Designing a Minibinder for a PqqD Family Protein

The target, an HPr-rel-A system PqqD family protein from Chitinimonas sp. BJB300: MPLNVAMHQALWFTHSSFPLEIRSFDEDCLVFHPGAGDTFVLDAFSGFLLSLLSPAAQDGVQLTSLVAAGLGVAIDQSLHDQVDGCLSDLYGLGLIECDTQ

The starting binder, 85 residues long: RRRRRFSEEGRELLDEIERLEREAEEIEAEPEASSEELEERIDDLIKRALRVISYIRKYSGDEEAERIVLSILARLLIALRRALQ

Modelled complex:
């Protein structure tokens, strides 16, 4: 992700033509990308974030709010940074896309 | 940088990866086990492979080994899908 602040304003989504196969195994998340034929092992936080994007595109602010609600924690800069880092990692893996108009 | 994993630990990692690949091949070759028994065996193998991925990421950093295990996981997912059919 080239711009950390700008990416927080981006609309994030998973590829609609080739839905990801996501399976949870204890503290790991196994993800298969049928379009690319790749398999990924992610931690539980990354898998949770992906599950929030699977049904609908979200921006980084919305994602942080959903994560805060899901984890029962306050929204603060540490959580924003964690979400941003996860989005950057998932984008680098090719698992999510963004629209930064 | 890459000199952290050499003798004994590197051998154990490679041995486990080889065992996982062999067991995946056995499942692919013998599809007639009952669906429930096959599912359990595949699920156990997936959990073993995930532990190997965790180990590689924490201690080894061997990207090629990780890619091999991810390939095995893909094969096990295919086998699991067939077993659930």

The site lies mostly on the target's strands, where hydrophobic Phe25, Leu30 and Val41 sit among charged residues such as Glu21 and Asp28. The binder meets it with its second and third helices. All structures and outcomes here come from computation, not measurement. Each mutant is made from, and compared with, the best design so far, the incumbent. Replaced residues always belong to the binder, and the residues they contact to the target.

Problem. The third helix takes phenylalanine in place of Leu70, which grazes Thr39 and Val41, and asparagine in place of Leu73, which rests on Leu30. Is predicted binding tighter, looser or the same?

Solution. Looser, and the model cannot place the binder confidently. Polar asparagine may suit Leu30 poorly, but either replacement could be responsible.

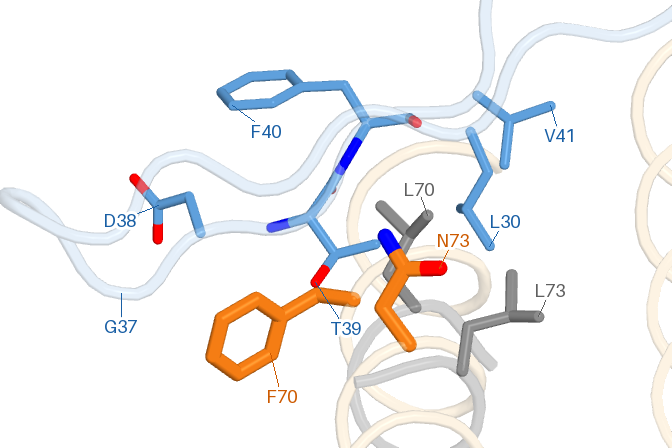
Phe70 and Asn73 on the incumbent's pose near target Leu30, Thr39 and Val41, with old side chains gray, new ones orange and target residues blue. Each close-up shows one of several predicted models, with close polar atoms joined by dashes; the text counts only contacts that most of the models share.

Problem. On that helix, Leu80 brushes Arg23 and Arg81 forms a salt bridge with Glu21. Is modelled binding better with glutamine in place of Leu80 and isoleucine in place of Arg81?

Solution. It is worse, with no dependable pose. Isoleucine cannot pair with Glu21's charge, a plausible cost, though the glutamine may contribute.

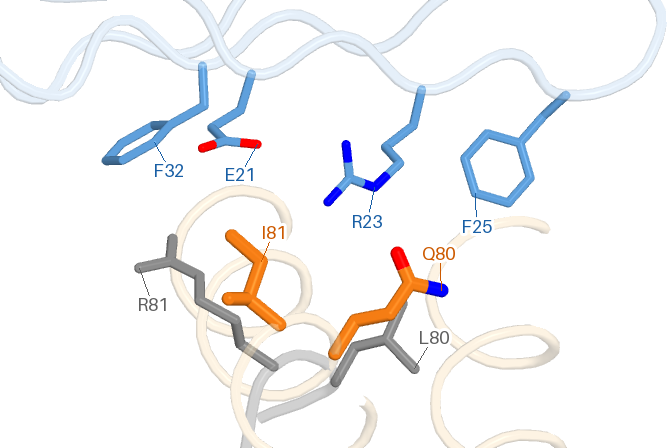
Gln80 and Ile81 with target Glu21, Arg23, Phe25 and Phe32.

Problem. Leu50, on the second helix, lies against Phe25, Asp28 and Val41. Suppose arginine stands in its place. Is this predicted to be a poorer binder?

Solution. Yes, a poorer one, whose docking is uncertain. Even with Asp28 nearby, a charge between Phe25 and Val41 is probably costly to bury.

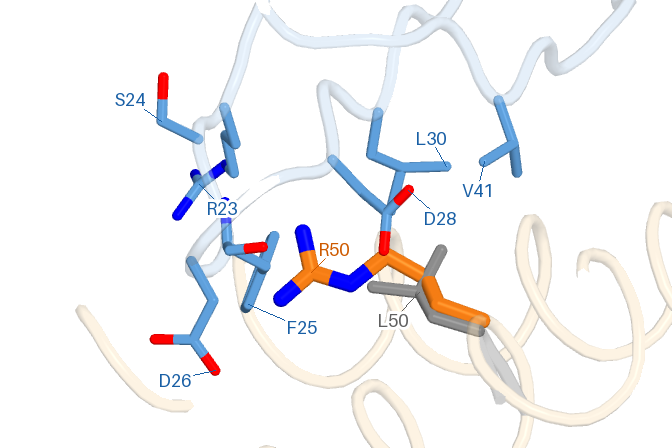
Arg50 on the incumbent's pose near target Phe25, Asp28 and Val41.

Problem. Arg57, on the second helix, leans on Val41 and hydrogen-bonds to its backbone, while Leu70 skims Thr39 and Val41. How do isoleucine in place of Arg57 and asparagine in place of Leu70 change predicted engagement?

Solution. They weaken it, and no reliable pose emerges. Isoleucine's side chain cannot donate that hydrogen bond, but its effect is entangled with the asparagine's.

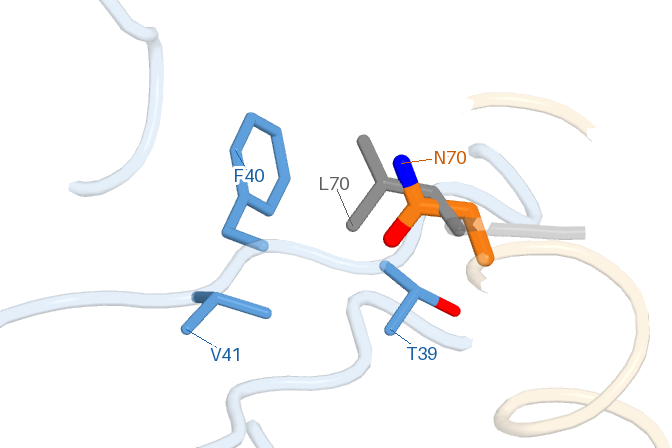
Asn70 with target Thr39, Phe40 and Val41.

Problem. Take lysine in place of Arg57, the partner of Val41's backbone. Is this mutant expected to bind worse?

Solution. Yes, worse, and its placement is doubtful. The charge is preserved, so arginine's reach and flat, hydrogen-bonding guanidinium group probably matter.

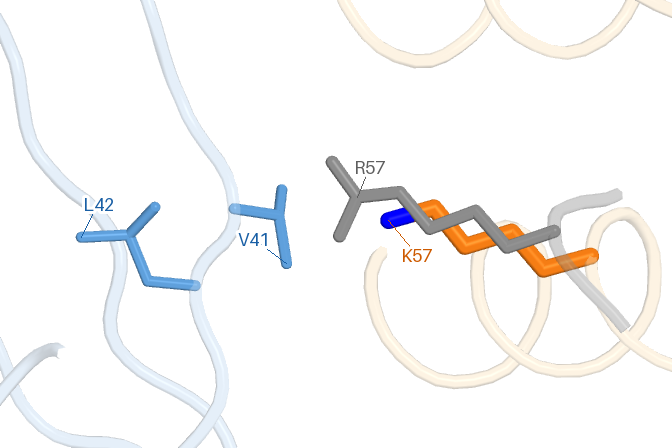
Lys57 with target Val41 and Leu42.

Problem. Ser54, on the second helix, has no lasting contact with the target. With arginine in its place, is computed binding tighter, looser or the same?

Solution. Tighter. Arg54 forms a salt bridge with Asp28, apparently supplying the length and charge that serine lacks. This mutant becomes the incumbent.

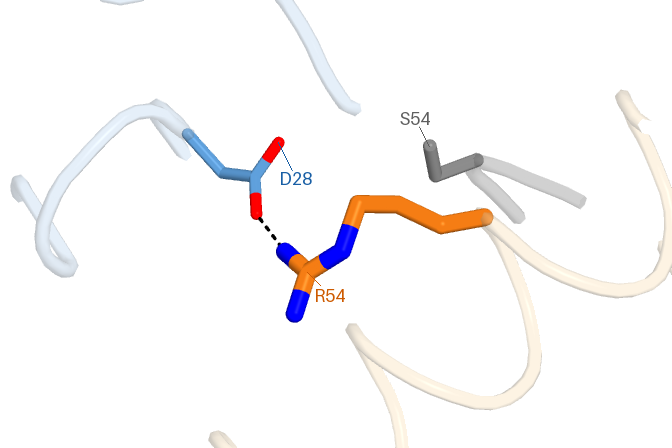
Arg54 with target Asp28.

Problem. Is predicted binding better with valine in place of Leu50, which sits against Phe25, Asp28 and Val41?

Solution. No, it is worse, and the pose becomes unreliable. Valine is hydrophobic but a carbon smaller, and may leave this space underfilled.

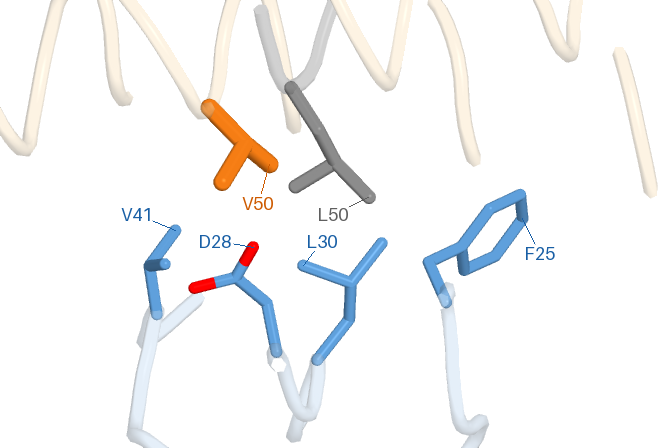
Val50 with target Phe25, Asp28, Leu30 and Val41.

Problem. In the incumbent, Leu70 rests on Thr39. Suppose phenylalanine takes its place, with no other replacement. Does the model expect a poorer binder?

Solution. Yes, a poorer one that it cannot dock with confidence. A large ring without polar atoms seems ill suited to the space beside Thr39.

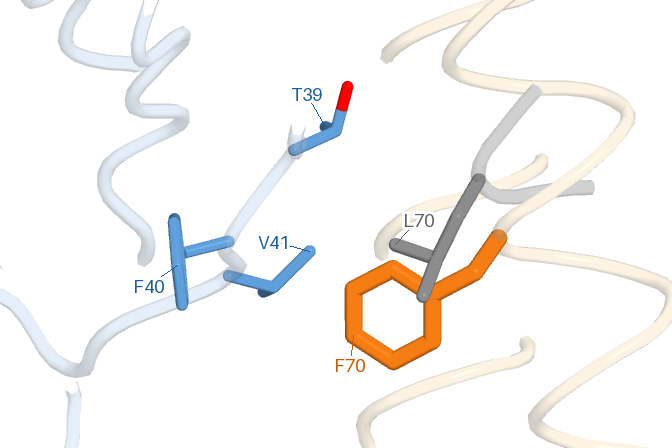
Phe70 with target Thr39, Phe40 and Val41.

Problem. On the third helix, Leu77 contacts Leu30 and Leu84 just reaches Arg23. How do methionine in place of Leu77 and isoleucine in place of Leu84 change modelled engagement?

Solution. They leave it about unchanged, and the incumbent stays. Met77 touches Arg23, Leu30 and Phe32, while Ile84 still only grazes Arg23. Wider contact need not bring a predicted gain.

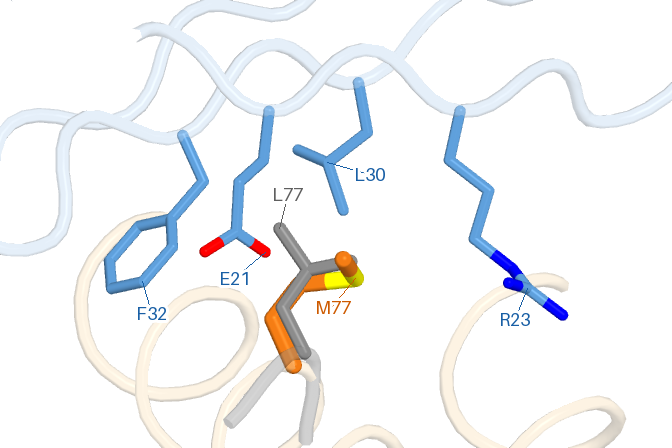
Met77 with target Glu21, Arg23, Leu30 and Phe32.

Problem. Arg54 pairs with Asp28. Is a mutant with isoleucine in its place predicted to bind worse?

Solution. Yes, far worse, with no trustworthy pose. The salt bridge is impossible, and a branched hydrocarbon beside a carboxylate may add a penalty of its own.

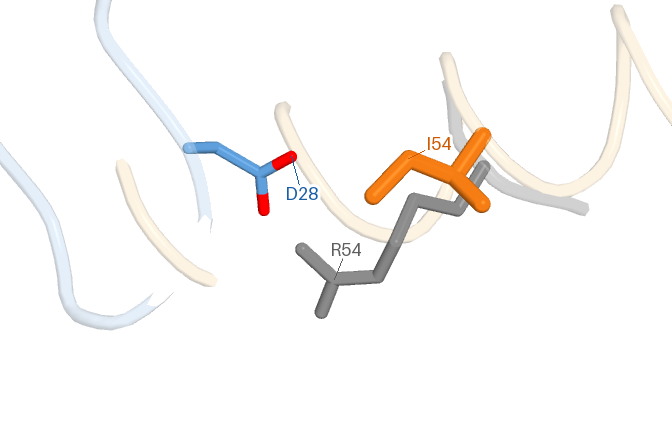
Ile54 with target Asp28.

Problem. Consider histidine in place of Leu70, against Thr39. Is predicted binding tighter, looser or the same?

Solution. Tighter. His70 hydrogen-bonds with both the side chain and backbone of Thr39, using its own backbone as well, and packs against Phe40. Its compact ring carries nitrogens that phenylalanine lacks, which probably suits this partly polar spot. The new incumbent carries Arg54 and His70.

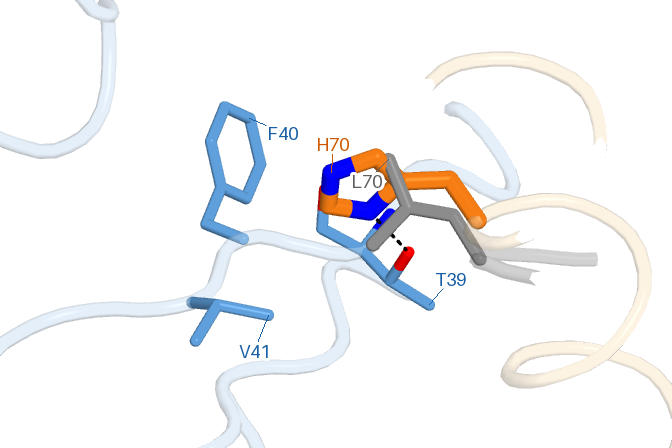
His70 with target Thr39, Phe40 and Val41.

Problem. Arg57 still hydrogen-bonds to Val41's backbone. Is computed binding better with valine in its place?

Solution. No, worse. Val57 makes no persistent contact, and the binder's His70 loses its packing on Phe40. A short, nonpolar side chain cannot make the hydrogen bond, whose loss may unsettle neighboring contacts.

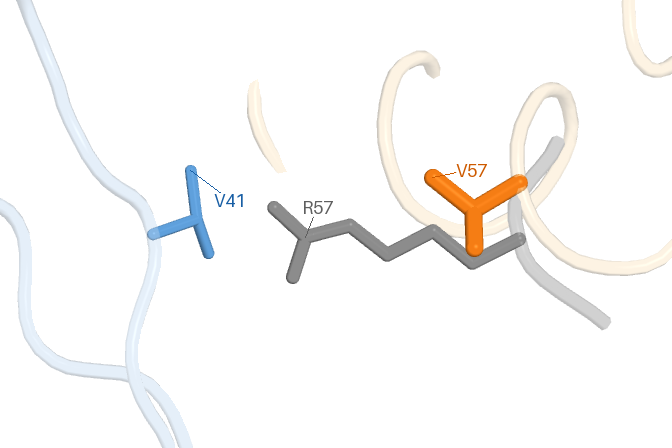
Val57 with target Val41.

Problem. Suppose serine stands in place of His70, which bonds with Thr39 and lies against Phe40. Is the predicted binder poorer?

Solution. Yes, far poorer, and its position is uncertain. Serine can form hydrogen bonds, but likely lacks the reach and packing surface of histidine.

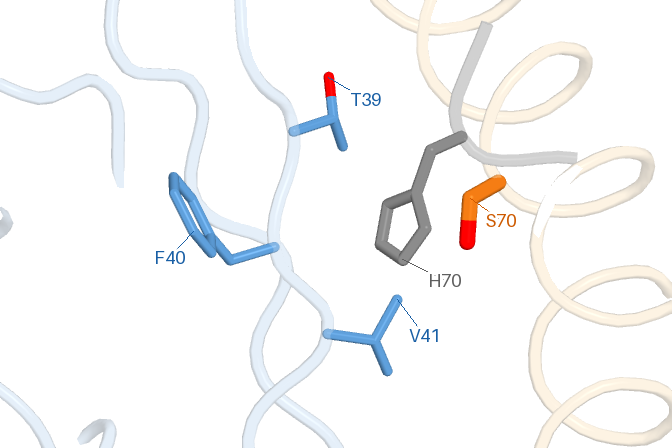
Ser70 with target Thr39, Phe40 and Val41.

Problem. With Arg54 and His70 present, how does arginine in place of Leu50, against Phe25, Asp28 and Val41, change predicted engagement?

Solution. It weakens it greatly, again without a dependable pose. The added polar contacts do not seem to offset a charge in this hydrophobic patch.

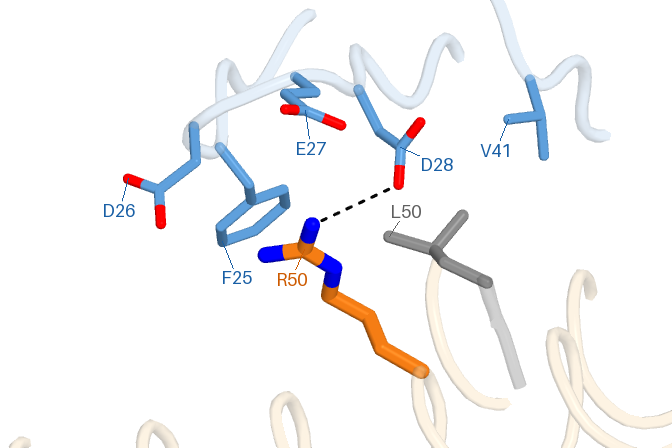
Arg50 with target Phe25, Asp26, Asp28 and Val41.

Problem. Leu50 contacts Phe25, Asp28 and Val41, and Leu77 now contacts Leu30 and Phe32. Is a mutant with isoleucine in place of Leu50 and tryptophan in place of Leu77 expected to bind worse?

Solution. No, far better. Ile50 keeps leucine's partners. Trp77 spreads over Glu21, Arg23, Phe25, Leu30 and Phe32 and hydrogen-bonds to Glu21. Elsewhere, the binder's Lys47 gains packing and a salt bridge with Asp26, and its Leu73 reaches Thr39. A broad ring with an NH donor plausibly fits this mixed surface, though neither replacement is tested alone. Both join the incumbent.

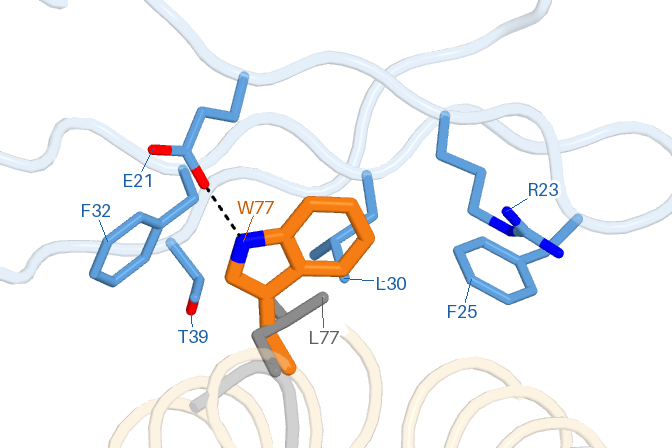
Trp77 with target Glu21, Arg23, Phe25, Leu30 and Phe32.

Problem. Loop residue Pro31 has no regular target contact. Lys47, on the second helix, lies against Phe25 and Asp26 and pairs with the latter's charge. With valine in place of Pro31 and arginine in place of Lys47, is modelled binding tighter, looser or the same?

Solution. Much looser. Val31 stays off the target, and Arg47 keeps the salt bridge and Phe25 but stops packing on Asp26. The binder's Asp43 and Trp77 both lose Phe25. Removing a rigid proline might shift the helices, but the contacts do not identify the cause.

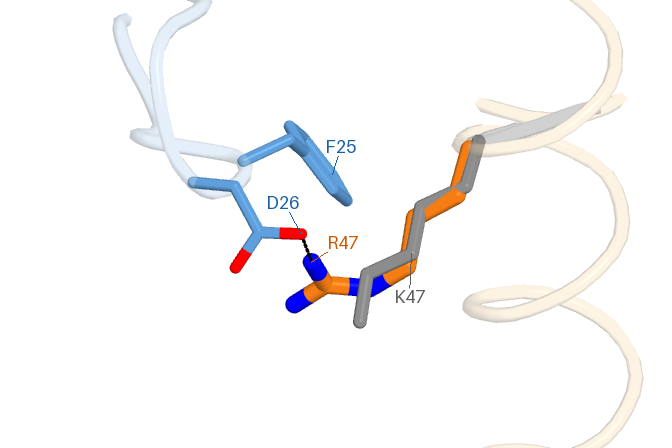
Arg47 with target Phe25 and Asp26.

Problem. Arg5, on the first helix, makes no steady contact, while Lys47 engages Phe25 and Asp26. Is predicted binding better with isoleucine in place of Arg5 and arginine in place of Lys47?

Solution. Not better; about unchanged, so the incumbent stays. Ile5 remains uninvolved, Arg47 keeps Phe25 and the Asp26 salt bridge, and the binder's Trp77 loses Phe25. Arginine appears tolerable at 47, which casts suspicion on Val31 in the previous mutant without proving the case.

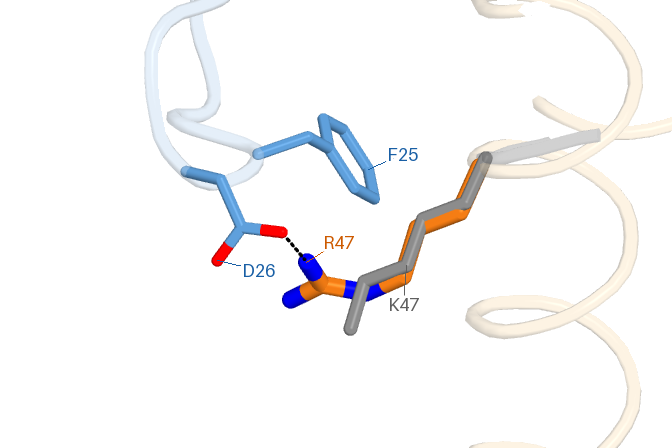
Arg47, from the mutant also carrying Ile5, with target Phe25 and Asp26.

Problem. Suppose valine stands in place of Leu73, which rests on Leu30 and Thr39. Does the model predict a poorer binder?

Solution. Yes, a poorer one. Val73 keeps both partners, but the binder's Lys47 loses its packing and salt bridge with Asp26. The shorter side chain may change how the binder sits, with effects felt on the neighboring helix.

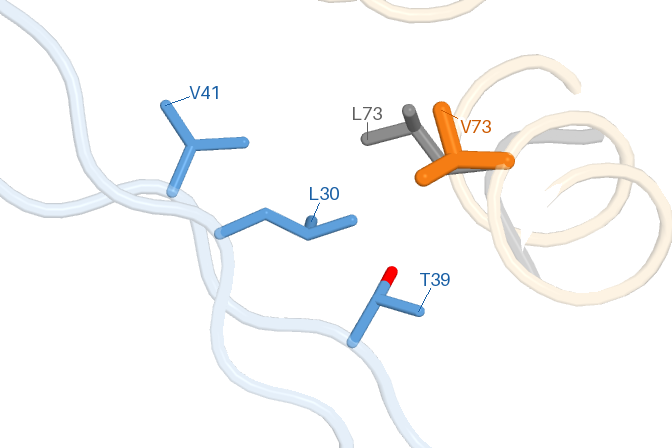
Val73 with target Leu30, Thr39 and Val41.

Problem. Ile50 meets Phe25, Asp28 and Val41, while Trp77 bonds to Glu21 and covers Arg23, Phe25, Leu30 and Phe32. How do tyrosine in place of Ile50 and lysine in place of Trp77 change computed engagement?

Solution. They weaken it sharply, leaving no credible pose. Tyrosine may crowd its patch, and lysine lacks tryptophan's broad face; their effects cannot be separated.

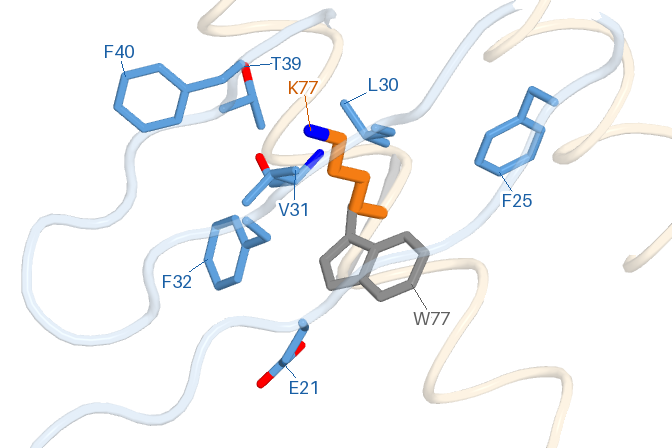
Lys77 on the incumbent's pose near target Glu21, Phe25, Leu30 and Phe32.

The best design carries Ile50, Arg54, His70 and Trp77. It has a confidently modelled interface and is predicted to bind far better than the start.

Its sequence: RRRRRFSEEGRELLDEIERLEREAEEIEAEPEASSEELEERIDDLIKRAIRVIRYIRKYSGDEEAERIVHSILARLWIALRRALQ

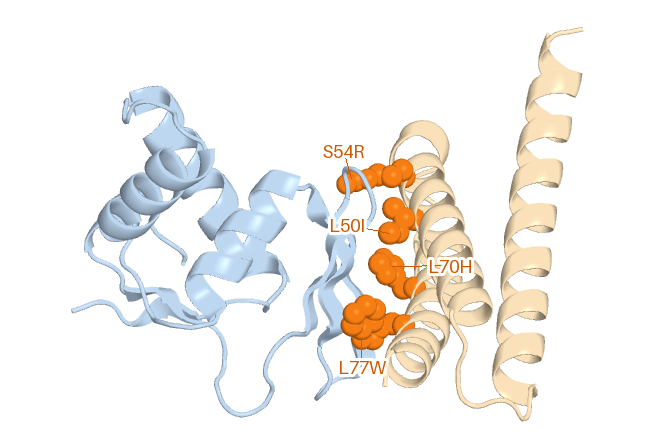
The final complex, with the target pale blue, the binder pale orange and side chains that differ from the start as orange spheres.

What does this target want? The predictions favor well-fitted hydrophobic packing bordered by specific polar contacts. On the binder's second helix, they favor leucine or isoleucine at 50, flanked by Ile46 on target Phe25 and Ile53 on target Val41. Around these belong lysine or perhaps arginine at 47 for target Asp26, arginine at 54 for target Asp28, and arginine at 57 for the backbone of target Val41.

On the third helix, they favor histidine at 70 for target Thr39 and Phe40, and leucine at 73 over target Leu30. Tryptophan at 77, tested together with Ile50, spans the target's surface from Glu21 to Phe32, and Arg81 supplies a salt bridge to that same glutamate.

They disfavor arginine or valine at binder position 50, isoleucine at 54, lysine or valine at 57, phenylalanine or serine at 70, and valine at 73. On less direct evidence, they also favor leaving the binder's Pro31 alone.